Nanobody replacements at a surface of 7,8-dihydroneopterin aldolase

The surface of 7,8-dihydroneopterin aldolase covered by the binder, a nanobody, combined two features. One was a glutamate-rich helix with a phenylalanine and a leucine at its edges, and the other was a neighbouring loop containing two consecutive prolines. All structures and binding outcomes described here were predicted by computation, and none was measured.

Target sequence: MDKIFLQGMKFYAYHGVFEEENKLGQIFVVDVQLSLDLTEASETDELETTVNYGEAYHLIEEEMKESSKLLEHVAGRIAKSLFAHYNRVVALSVRITKENPPIAGHYDGVGIEINRTR

Starting nanobody sequence: EVQLVESGGGVVQPGGSLRLSCAASGFDFSISPMYWYRQAAGIERELIAAIYTTGIGAYVDSVKGRFTISRDNSENTMYLQMNSLRAEDTGLYYCATRGYNSEGTATLYWGQGTLVTVSS

Backbone model:
């Protein structure tokens, strides 16, 4: 299955269960992959046979504006929004990473990834 | 045992500066995000700043541009440089870090606080 990806999208947001996360915010990195058949687009060069990645970015951005306690919930909202908007997409993944979690540790960040099929 | 000791508070005129310190022990400071809170009389403690393990600081709007948080991992010490102090900055200043209590729950550990008084 062919893929479209939006990789390394950075949003300043306030998701989390701890006060420091909700009040100070932090950078969240979002990676999205959309699975669909790109054969028609690859052969015809017609815009309506693929996904407008600028439009997809804005859909994701809108969901990142509303805070949630769980990253899984944010990722679920993004998946639902993308499926509702793009009938050609048959599967997707959404990965969300916190760069500065309030938990002690030696890591670049912590996050979740959900995978959904239509 | 997590121990946090604040120092550097004092009396200062409006527009003045103070530098607070937080000496930390009993945990691995170099991998721990650290926070400053303050508490004015009759008000709940409020979060004002964070410094992440990367050295990047974050601030609430009321102190942004006037306060600078920093850390020295070799000394297990966090600092708060407070400039352009105002009467509303008066209060008890605490350093804090999140750790796990005996039940495995993530909780904030606090110092005793250092008093800052801004008065003309």
């Amino acid at each position: 299955m062919d893929k479209i990806f939006l990789q390394g999208m950075k949003f300043y947001a306030y998701h989390g269960v701890f006060e420091e996360e909700n009040k100070l915010g932090q950078i969240f990195v979002v990676d999205v992959q959309l699975s669909l058949d790109l054969t028609e687009a690859s052969e015809t060069d017609e815009l309506e046979t693929t996904v407008n990645y600028g439009e997809a970015y804005h859909l994701i951005e809108e969901e990142m504006k509303e805070s949630s306690k769980l990253l899984e919930h944010v990722a679920g909202r993004i998946a639902k929004s993308l499926f509702a908007h793009y009938n050609r997409v048959v599967a997707l993944s959404v990965r969300i990473t916190k760069e500065n979690p309030p938990i002690a540790g030696h890591y670049d960040g912590v996050g979740i990834e959900i995978n959904r099929t239509r | 045992e997590v121990q946090l000791v604040e120092s550097g508070g004092g009396v200062v005129q409006p527009g003045g500066s103070l530098r607070l310190s937080c000496a930390a022990s009993g945990f691995d400071f170099s991998i721990s995000p650290m926070y400053w809170y303050r508490q004015a009389a009759g008000i709940e403690r409020e979060l004002i700043a964070a410094i992440y393990t990367t050295g990047i600081g974050a601030y609430v709007d009321s102190v942004k541009g006037r306060f600078t948080i920093s850390r020295d991992n070799s000394e297990n010490t966090m600092y708060l440089q407070m400039n352009s102090l105002r009467a509303e900055d008066t209060g008890l200043y605490y350093c804090a870090t999140r750790g796990y209590n005996s039940e495995g729950t993530a909780t904030l550990y606090w110092g005793q606080g250092t008093l800052v008084t801004v008065s003309s």

Residues were numbered sequentially along each chain, without an antibody numbering scheme. Each candidate carried several replacements in the template, the best nanobody so far.

The first candidate carried Tyr35His, Tyr52Glu, Arg98Lys and Tyr100Met, and its predicted affinity was far lower than that of the starting design. In the template, Tyr35 lay against target Glu20 and Tyr52 against target Asn100, while Arg98 in CDR3 touched target Phe18 and formed a salt bridge with Glu20. The candidate could not be placed reliably, so its contacts were unknown. Keeping a positive charge at position 98 was not enough in this combination.

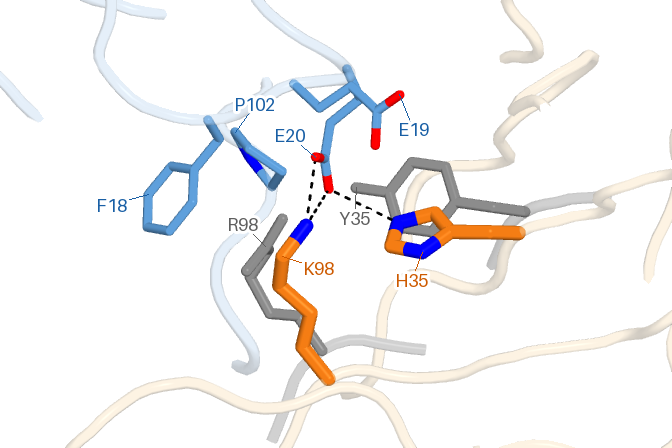
Arg98Lys and Tyr35His, with old side chains in gray, new ones in orange, and target Phe18, Glu19, Glu20 and Pro102 in blue. Here and below, any dashes link polar atoms that lie close in one sampled model; the discussion ignores those that don't recur across predictions.

With Ile31Pro, Tyr52Phe, Ile56Phe and Ala106Leu, the modelled interface improved. Pro31 kept the backbone hydrogen bond to target Gly105, and its packing shifted from target Ala104 to His106. Phe52 added target Pro102 to its contact with Asn100, Phe56 reached Asn100 where isoleucine had found no stable partner, and Leu106 stayed on target Phe18. Binder Pro33 also gained contact with target Ile103 and Ala104, and Tyr35 hydrogen-bonded to target Glu20. Fuller coverage of the loop may have produced the gain. This candidate became the template.

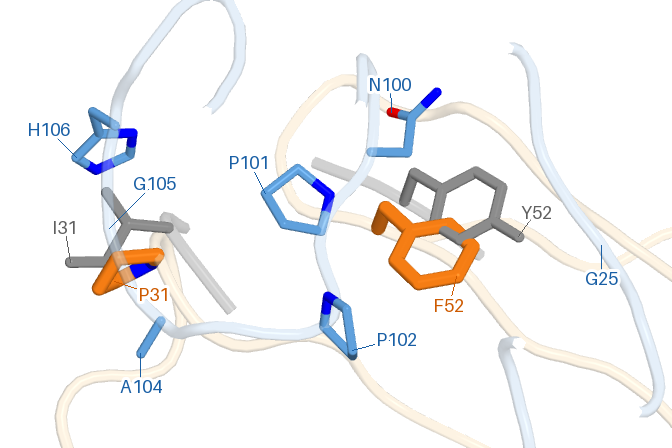
Ile31Pro and Tyr52Phe beside target Asn100, Pro102, Ala104, Gly105 and His106.

Ser30Asn, Tyr35Met, Phe52Ala and Arg98Phe together made the modelled interface deteriorate sharply. No dependable binding arrangement emerged. The replacements removed both side chains that had made polar bonds to target Glu20, the serine bonded to target His106 and a ring resting on the loop. Neither methionine nor phenylalanine can donate a side-chain hydrogen bond to a carboxylate, which may have contributed.

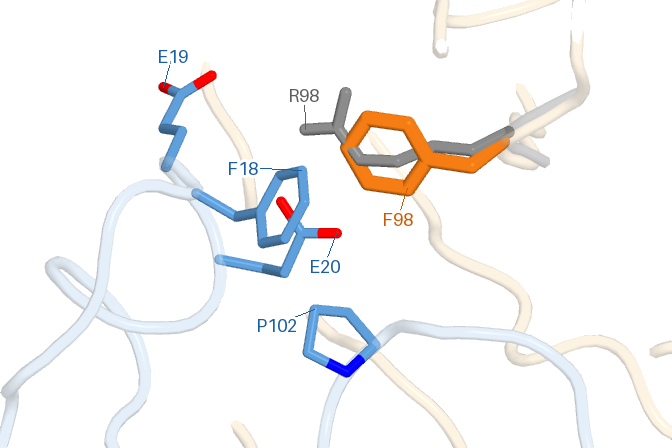
Arg98Phe with target Phe18, Glu19, Glu20 and Pro102.

For Ser30Gly, Ser32Arg, Thr54Val and Tyr59Leu, predicted affinity was lower. Gly30 lost the hydrogen bond to target His106, and Val54, shaped like threonine but lacking its hydroxyl, lost the one to target Asn100. Positions 32 and 59 stayed at the fringe of the interface, leaving the missing bonds as the likeliest explanation.

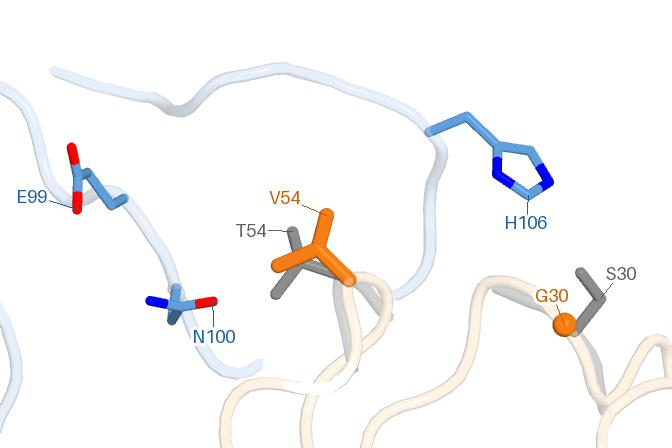
Thr54Val and Ser30Gly near target Glu99, Asn100 and His106.

The next candidate combined Thr54Asn, Ser102Pro, Thr107Leu and Leu108Lys, and predicted affinity was higher. Whereas Leu108 had made no lasting contact, Lys108 formed salt bridges with target Glu19 and Glu20, and binder Leu106 now also reached target Ile103. These gains apparently outweighed the lost hydrogen bonds from binder positions 35 and 54 and the reduced packing of Pro33. The binder's new Pro102 and Leu107 did not engage the target. Charge pairing with the acidic helix was a plausible cause, although it was not isolated. All four replacements entered the template.

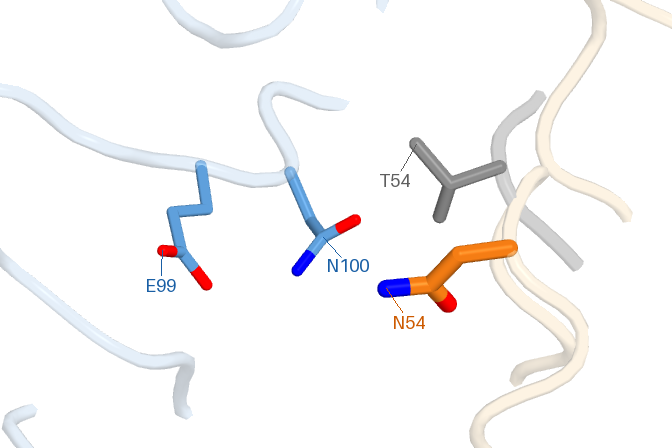
Thr54Asn next to target Glu99 and Asn100.

After Ser32Val, Tyr35Trp, Asn54Gln and Leu106Phe, the modelled interface deteriorated greatly. Trp35 retained target Glu20 and Pro102 but lost Leu24, and Phe106 retained target Ile103 but lost Phe18. A new hydrogen bond from Gln54 to the backbone of target Glu99 did not compensate. Both enlarged side chains had given up partners, suggesting a poorer fit.

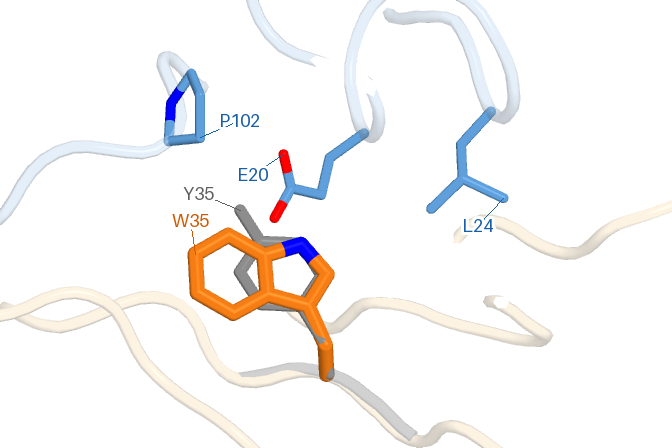
Tyr35Trp among target Glu20, Leu24 and Pro102.

Phe52Ile, Phe56Leu, Arg98Lys and Leu106Ile gave a much lower predicted affinity. The template had used Phe52 against target Asn100, Arg98 against target Phe18 and Glu20, and Leu106 against target Phe18 and Ile103. The new complex was too uncertain to show which contacts survived. Because charge and hydrophobic character were preserved, side-chain shape probably mattered.

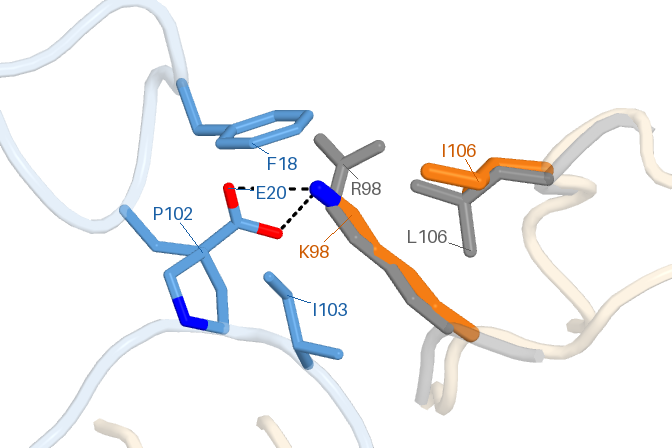
Arg98Lys and Leu106Ile with target Phe18, Glu20, Pro102 and Ile103.

A candidate with Pro31Ile, Phe52Tyr, Tyr100Leu and Lys108Leu had lower predicted affinity than the template. Ile31 added contact with target Ala104, and Tyr52 hydrogen-bonded to the backbone of target Gly25. However, Leu108 could not maintain the salt bridges to target Glu19 and Glu20, and binder positions 100 and 106 lost touch with target Ile103. The result was consistent with a useful role for lysine at 108.

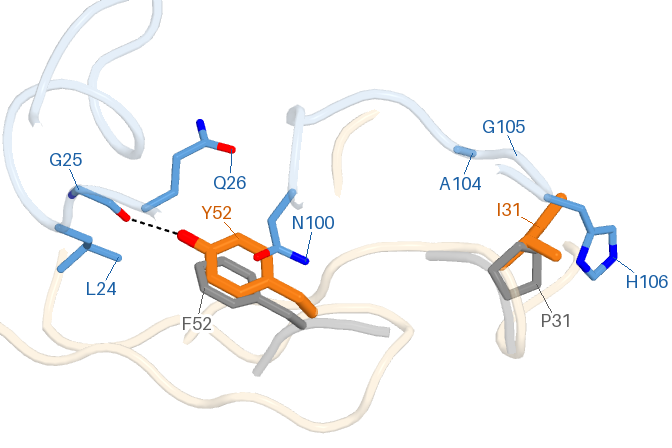
Pro31Ile and Phe52Tyr beside target Gly25, Asn100, Ala104, Gly105 and His106.

With Pro31His, Ser32Val, Ala58Leu and Arg98Met, predicted affinity was far lower, and no reliable complex was obtained. Methionine could not reproduce the salt bridge from Arg98 to target Glu20, and histidine replaced a proline seated on target Gly105 and His106. Either change could have been responsible, as could added bulk at the previously peripheral positions 32 and 58.

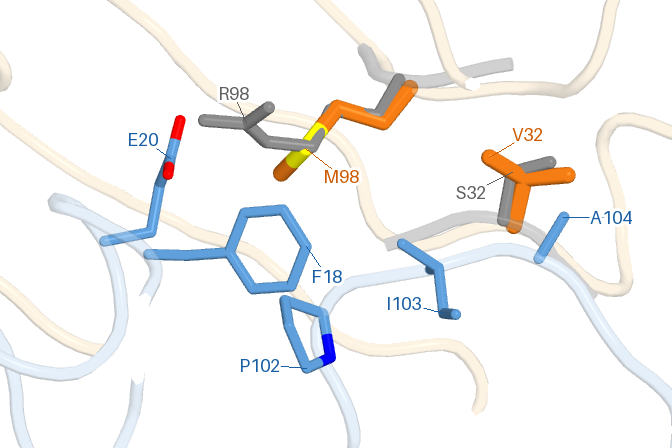
Arg98Met and Ser32Val near target Phe18, Glu20, Pro102, Ile103 and Ala104.

Gly57Ile, Tyr59Phe, Arg98Tyr and Gly99Asn came next, and the modelled interface improved. Tyr98 exchanged arginine's salt bridge for a hydrogen bond to target Glu20 while lying against target Phe18, Glu20 and Pro102. A ring tipped with a hydroxyl seemed well suited to this junction of nonpolar and acidic surfaces. Elsewhere, binder Tyr37 gained a hydrogen bond to target Glu20 and Asn54 gained one to target Asn100. Positions 57, 59 and 99 made little or no contact, though indirect effects on loop shape remained possible. This candidate became the template.

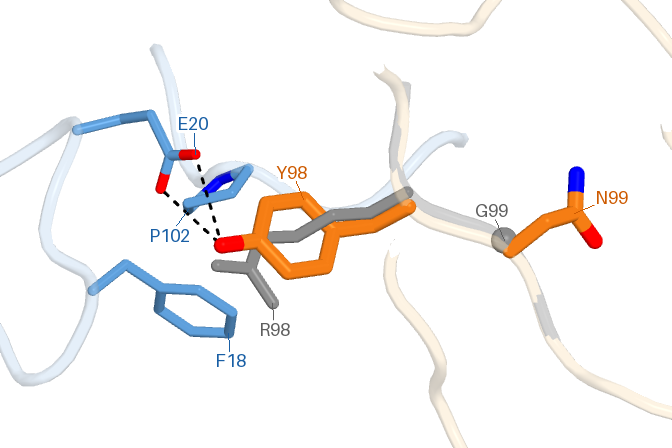
Arg98Tyr and Gly99Asn with target Phe18, Glu20 and Pro102.

The combination of Phe52Arg, Tyr98Asp, Leu106Ser and Lys108Glu caused a severe deterioration of the modelled interface. Asp98 put a negative charge close to target Glu20, Glu108 lost the salt bridges to the helix, and Ser106 no longer reached target Phe18 or Ile103. Although Arg52 hydrogen-bonded to the target backbone at Gly25 and Asn100, repulsion and lost nonpolar packing probably dominated.

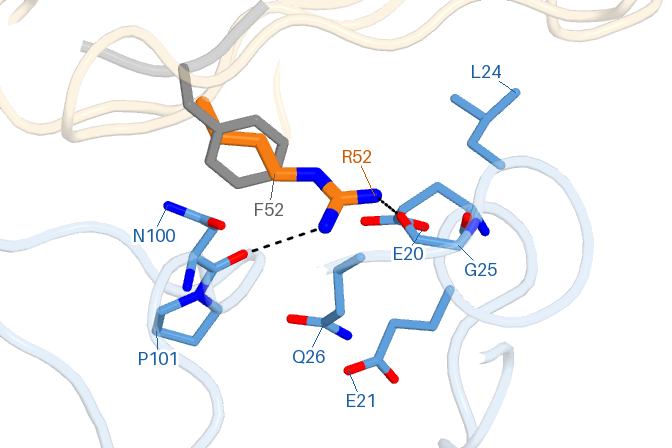
Phe52Arg amid target Glu20, Leu24, Gly25, Gln26 and Asn100.

For Ser30Leu, Ser32Met, Tyr35Val and Tyr98Met, predicted affinity was much lower. Leu30 and Met32 settled against target His106 and Ala104, respectively, but Val35 and Met98 only grazed target Glu20, and position 98 lost target Phe18. Binder Lys108 also lost its bridge to target Glu19. Extra packing at the rim appeared to be a poor substitute for the two tyrosines.

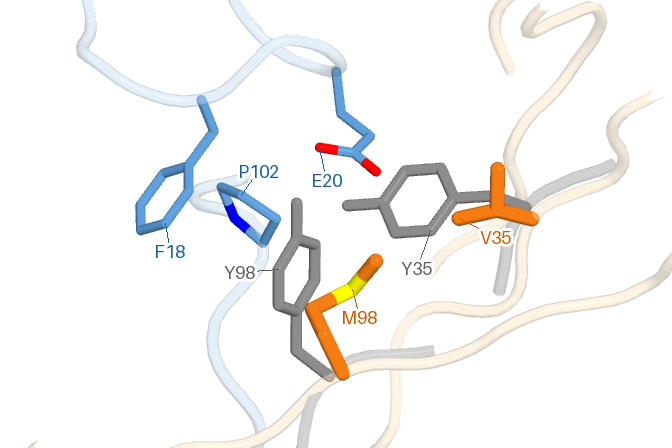
Tyr98Met and Tyr35Val beside target Phe18, Glu20 and Pro102.

When Pro31Ile, Phe52Tyr, Phe56Gln and Phe59Tyr were introduced, the modelled interface deteriorated. Phe56 had spread across target Tyr12, Gln26 and Asn100, whereas Gln56 made hydrogen bonds to target Glu99 and Asn100. Ile31 lost target His106, and binder Pro33 lost target Ala104. The new polar bonds may have been worth less than the packing given up.

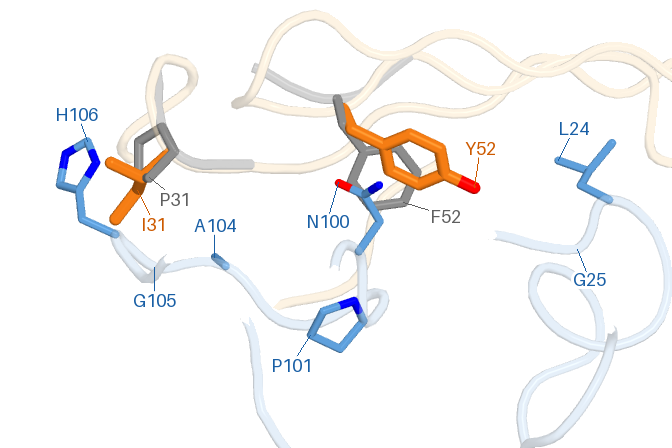
Pro31Ile and Phe52Tyr with target Leu24, Asn100, Ala104, Gly105 and His106.

Pro31Ala, Phe52Leu, Tyr98Ile and Lys108Arg left predicted affinity far lower. Ala31 and Leu52 kept their predecessors' partners, but Ile98 held only target Phe18, losing Glu20 and Pro102. Arg108 paired with target Glu20 alone, and binder Tyr37 lost its hydrogen bond to target Glu19. A looser hold on the acidic helix was a likely contributor.

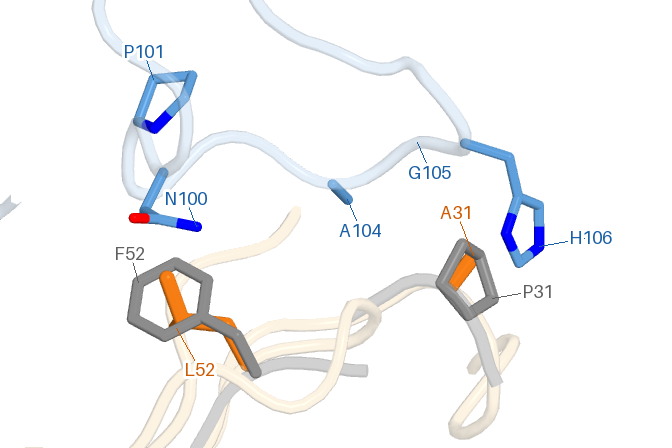
Pro31Ala and Phe52Leu near target Asn100, Pro101, Gly105 and His106.

Pro31Ile, Phe52Tyr, Ile57Gly and Tyr98Arg restored four starting residues, and predicted affinity was lower. Arg98 recovered its salt bridge with target Glu20 but lacked tyrosine's contact with target Pro102, and Ile31 lost target His106. Tyr52 bonded to the backbone of target Gly25, while the bonds from Tyr37 to target Glu20 and from Asn54 to target Asn100 disappeared. This fitted a preference for tyrosine at 98 without establishing it.

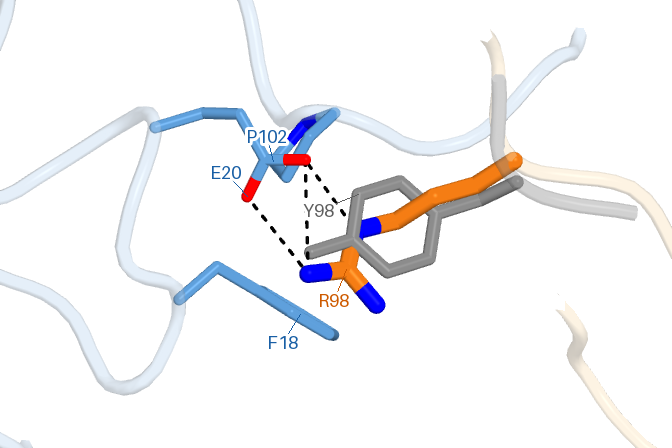
Tyr98Arg with target Phe18, Glu20 and Pro102.

With Ser32Val, Tyr35His, Phe56Gln and Phe59Ile, the modelled interface deteriorated sharply. Gln56 traded aromatic packing for a hydrogen bond to target Asn100. His35 still lay against target Glu20, and Val32 picked up target Ala104 as binder Pro33 released it. These modest changes in contact did not explain the size of the decline.

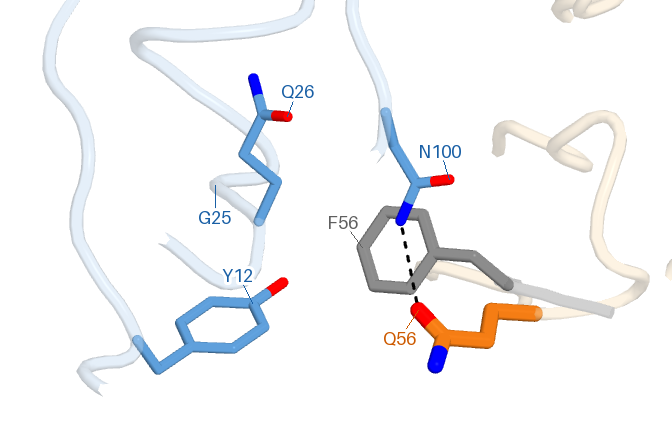
Phe56Gln beside target Tyr12, Gly25, Gln26 and Asn100.

The candidate bearing Pro31Ile, Pro33Thr, Asn54Thr and Phe56Arg had much lower predicted affinity. Pro33 had covered target Pro102, Ile103 and Ala104, but Thr33 merely brushed target Pro101. Thr54 lost the hydrogen bond to target Asn100, and binder Lys108 lost target Glu19. Arg56 hydrogen-bonded to target Tyr12, Asn100 and the Gly25 backbone, apparently without making up for those losses.

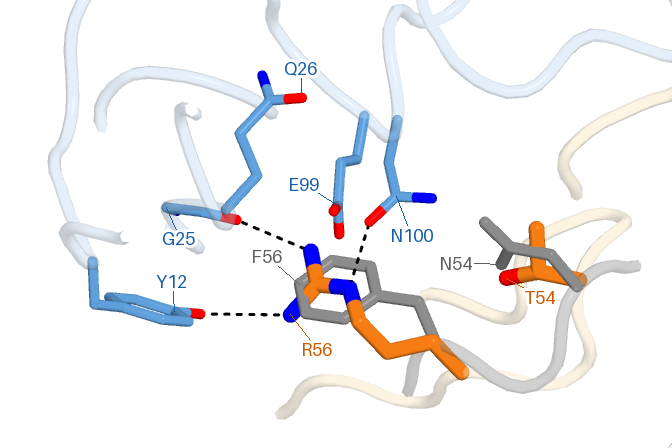
Phe56Arg and Asn54Thr with target Tyr12, Gly25, Gln26, Glu99 and Asn100.

Pro31Ile, Pro33Val, Phe52Tyr and Asn54Thr yielded lower predicted affinity. Val33 kept target Pro102 but not Ile103 or Ala104, although Ile31 reached Ala104. Tyr52 and Thr54 preserved the contacts with target Asn100. Binder Tyr98 lost target Pro102 and Lys108 lost target Glu19, suggesting that the disturbance extended to CDR3.

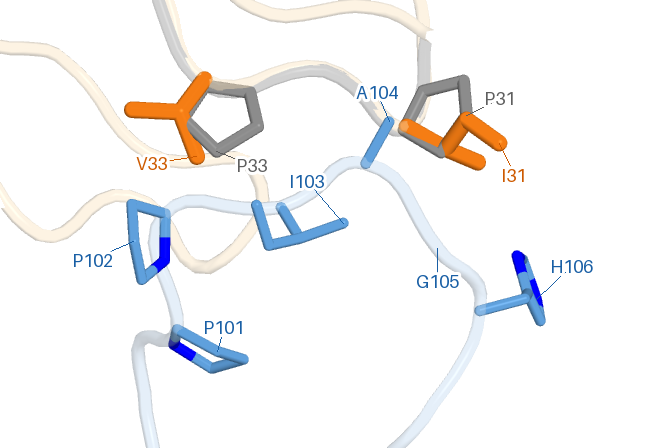
Pro31Ile and Pro33Val along the target loop from Pro101 to His106.

The best design overall was therefore the tenth candidate, with a confidently modelled interface and far higher predicted affinity than the starting nanobody. It had accumulated Ile31Pro, Tyr52Phe, Thr54Asn, Ile56Phe, Gly57Ile, Tyr59Phe, Arg98Tyr, Gly99Asn, Ser102Pro, Ala106Leu, Thr107Leu and Leu108Lys.

Final nanobody sequence: EVQLVESGGGVVQPGGSLRLSCAASGFDFSPSPMYWYRQAAGIERELIAAIFTNGFIAFVDSVKGRFTISRDNSENTMYLQMNSLRAEDTGLYYCATYNYNPEGTLLKYWGQGTLVTVSS

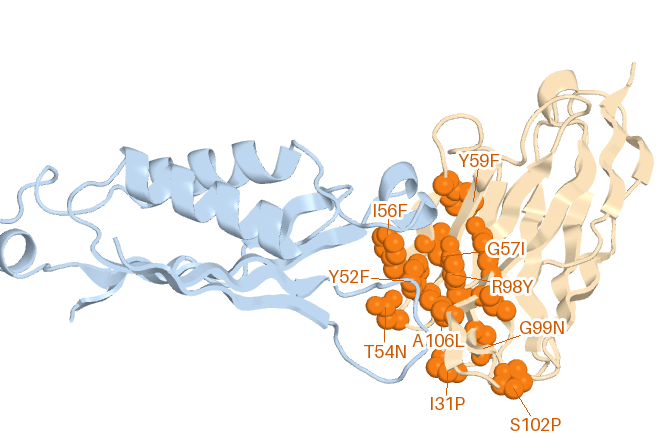
The whole final complex, with the target in pale blue, the binder in pale orange and side chains that differ from the start as orange spheres.

Because replacements came in groups, the preferences at individual positions remained inferences. At the target's acidic helix, the predictions favored hydrogen-bond donors and a positive charge: binder Tyr37 and Lys108 engaging Glu19 and Glu20, and binder Tyr35 resting on Glu20. Position 98 did best with tyrosine, which bonded to target Glu20 while spanning Phe18 and Pro102, and arginine was a workable alternative. Nonpolar side chains completed this region, with Leu106 across target Phe18 and Ile103, and Leu47 and Ala58 on target Leu24.

Along the target loop, the predictions favored close packing by Pro31 and Pro33, with a backbone hydrogen bond from position 31 to target Gly105. Around target Asn100, they favored phenylalanine at 52 and 56 and a small hydrogen-bonding side chain at 54. They disfavored candidates with acidic residues facing the glutamates, lysine or purely nonpolar residues at 98, substitutes for Tyr35 or Pro33, or nonaromatic residues in place of Phe52 and Phe56, even when those residues added hydrogen bonds.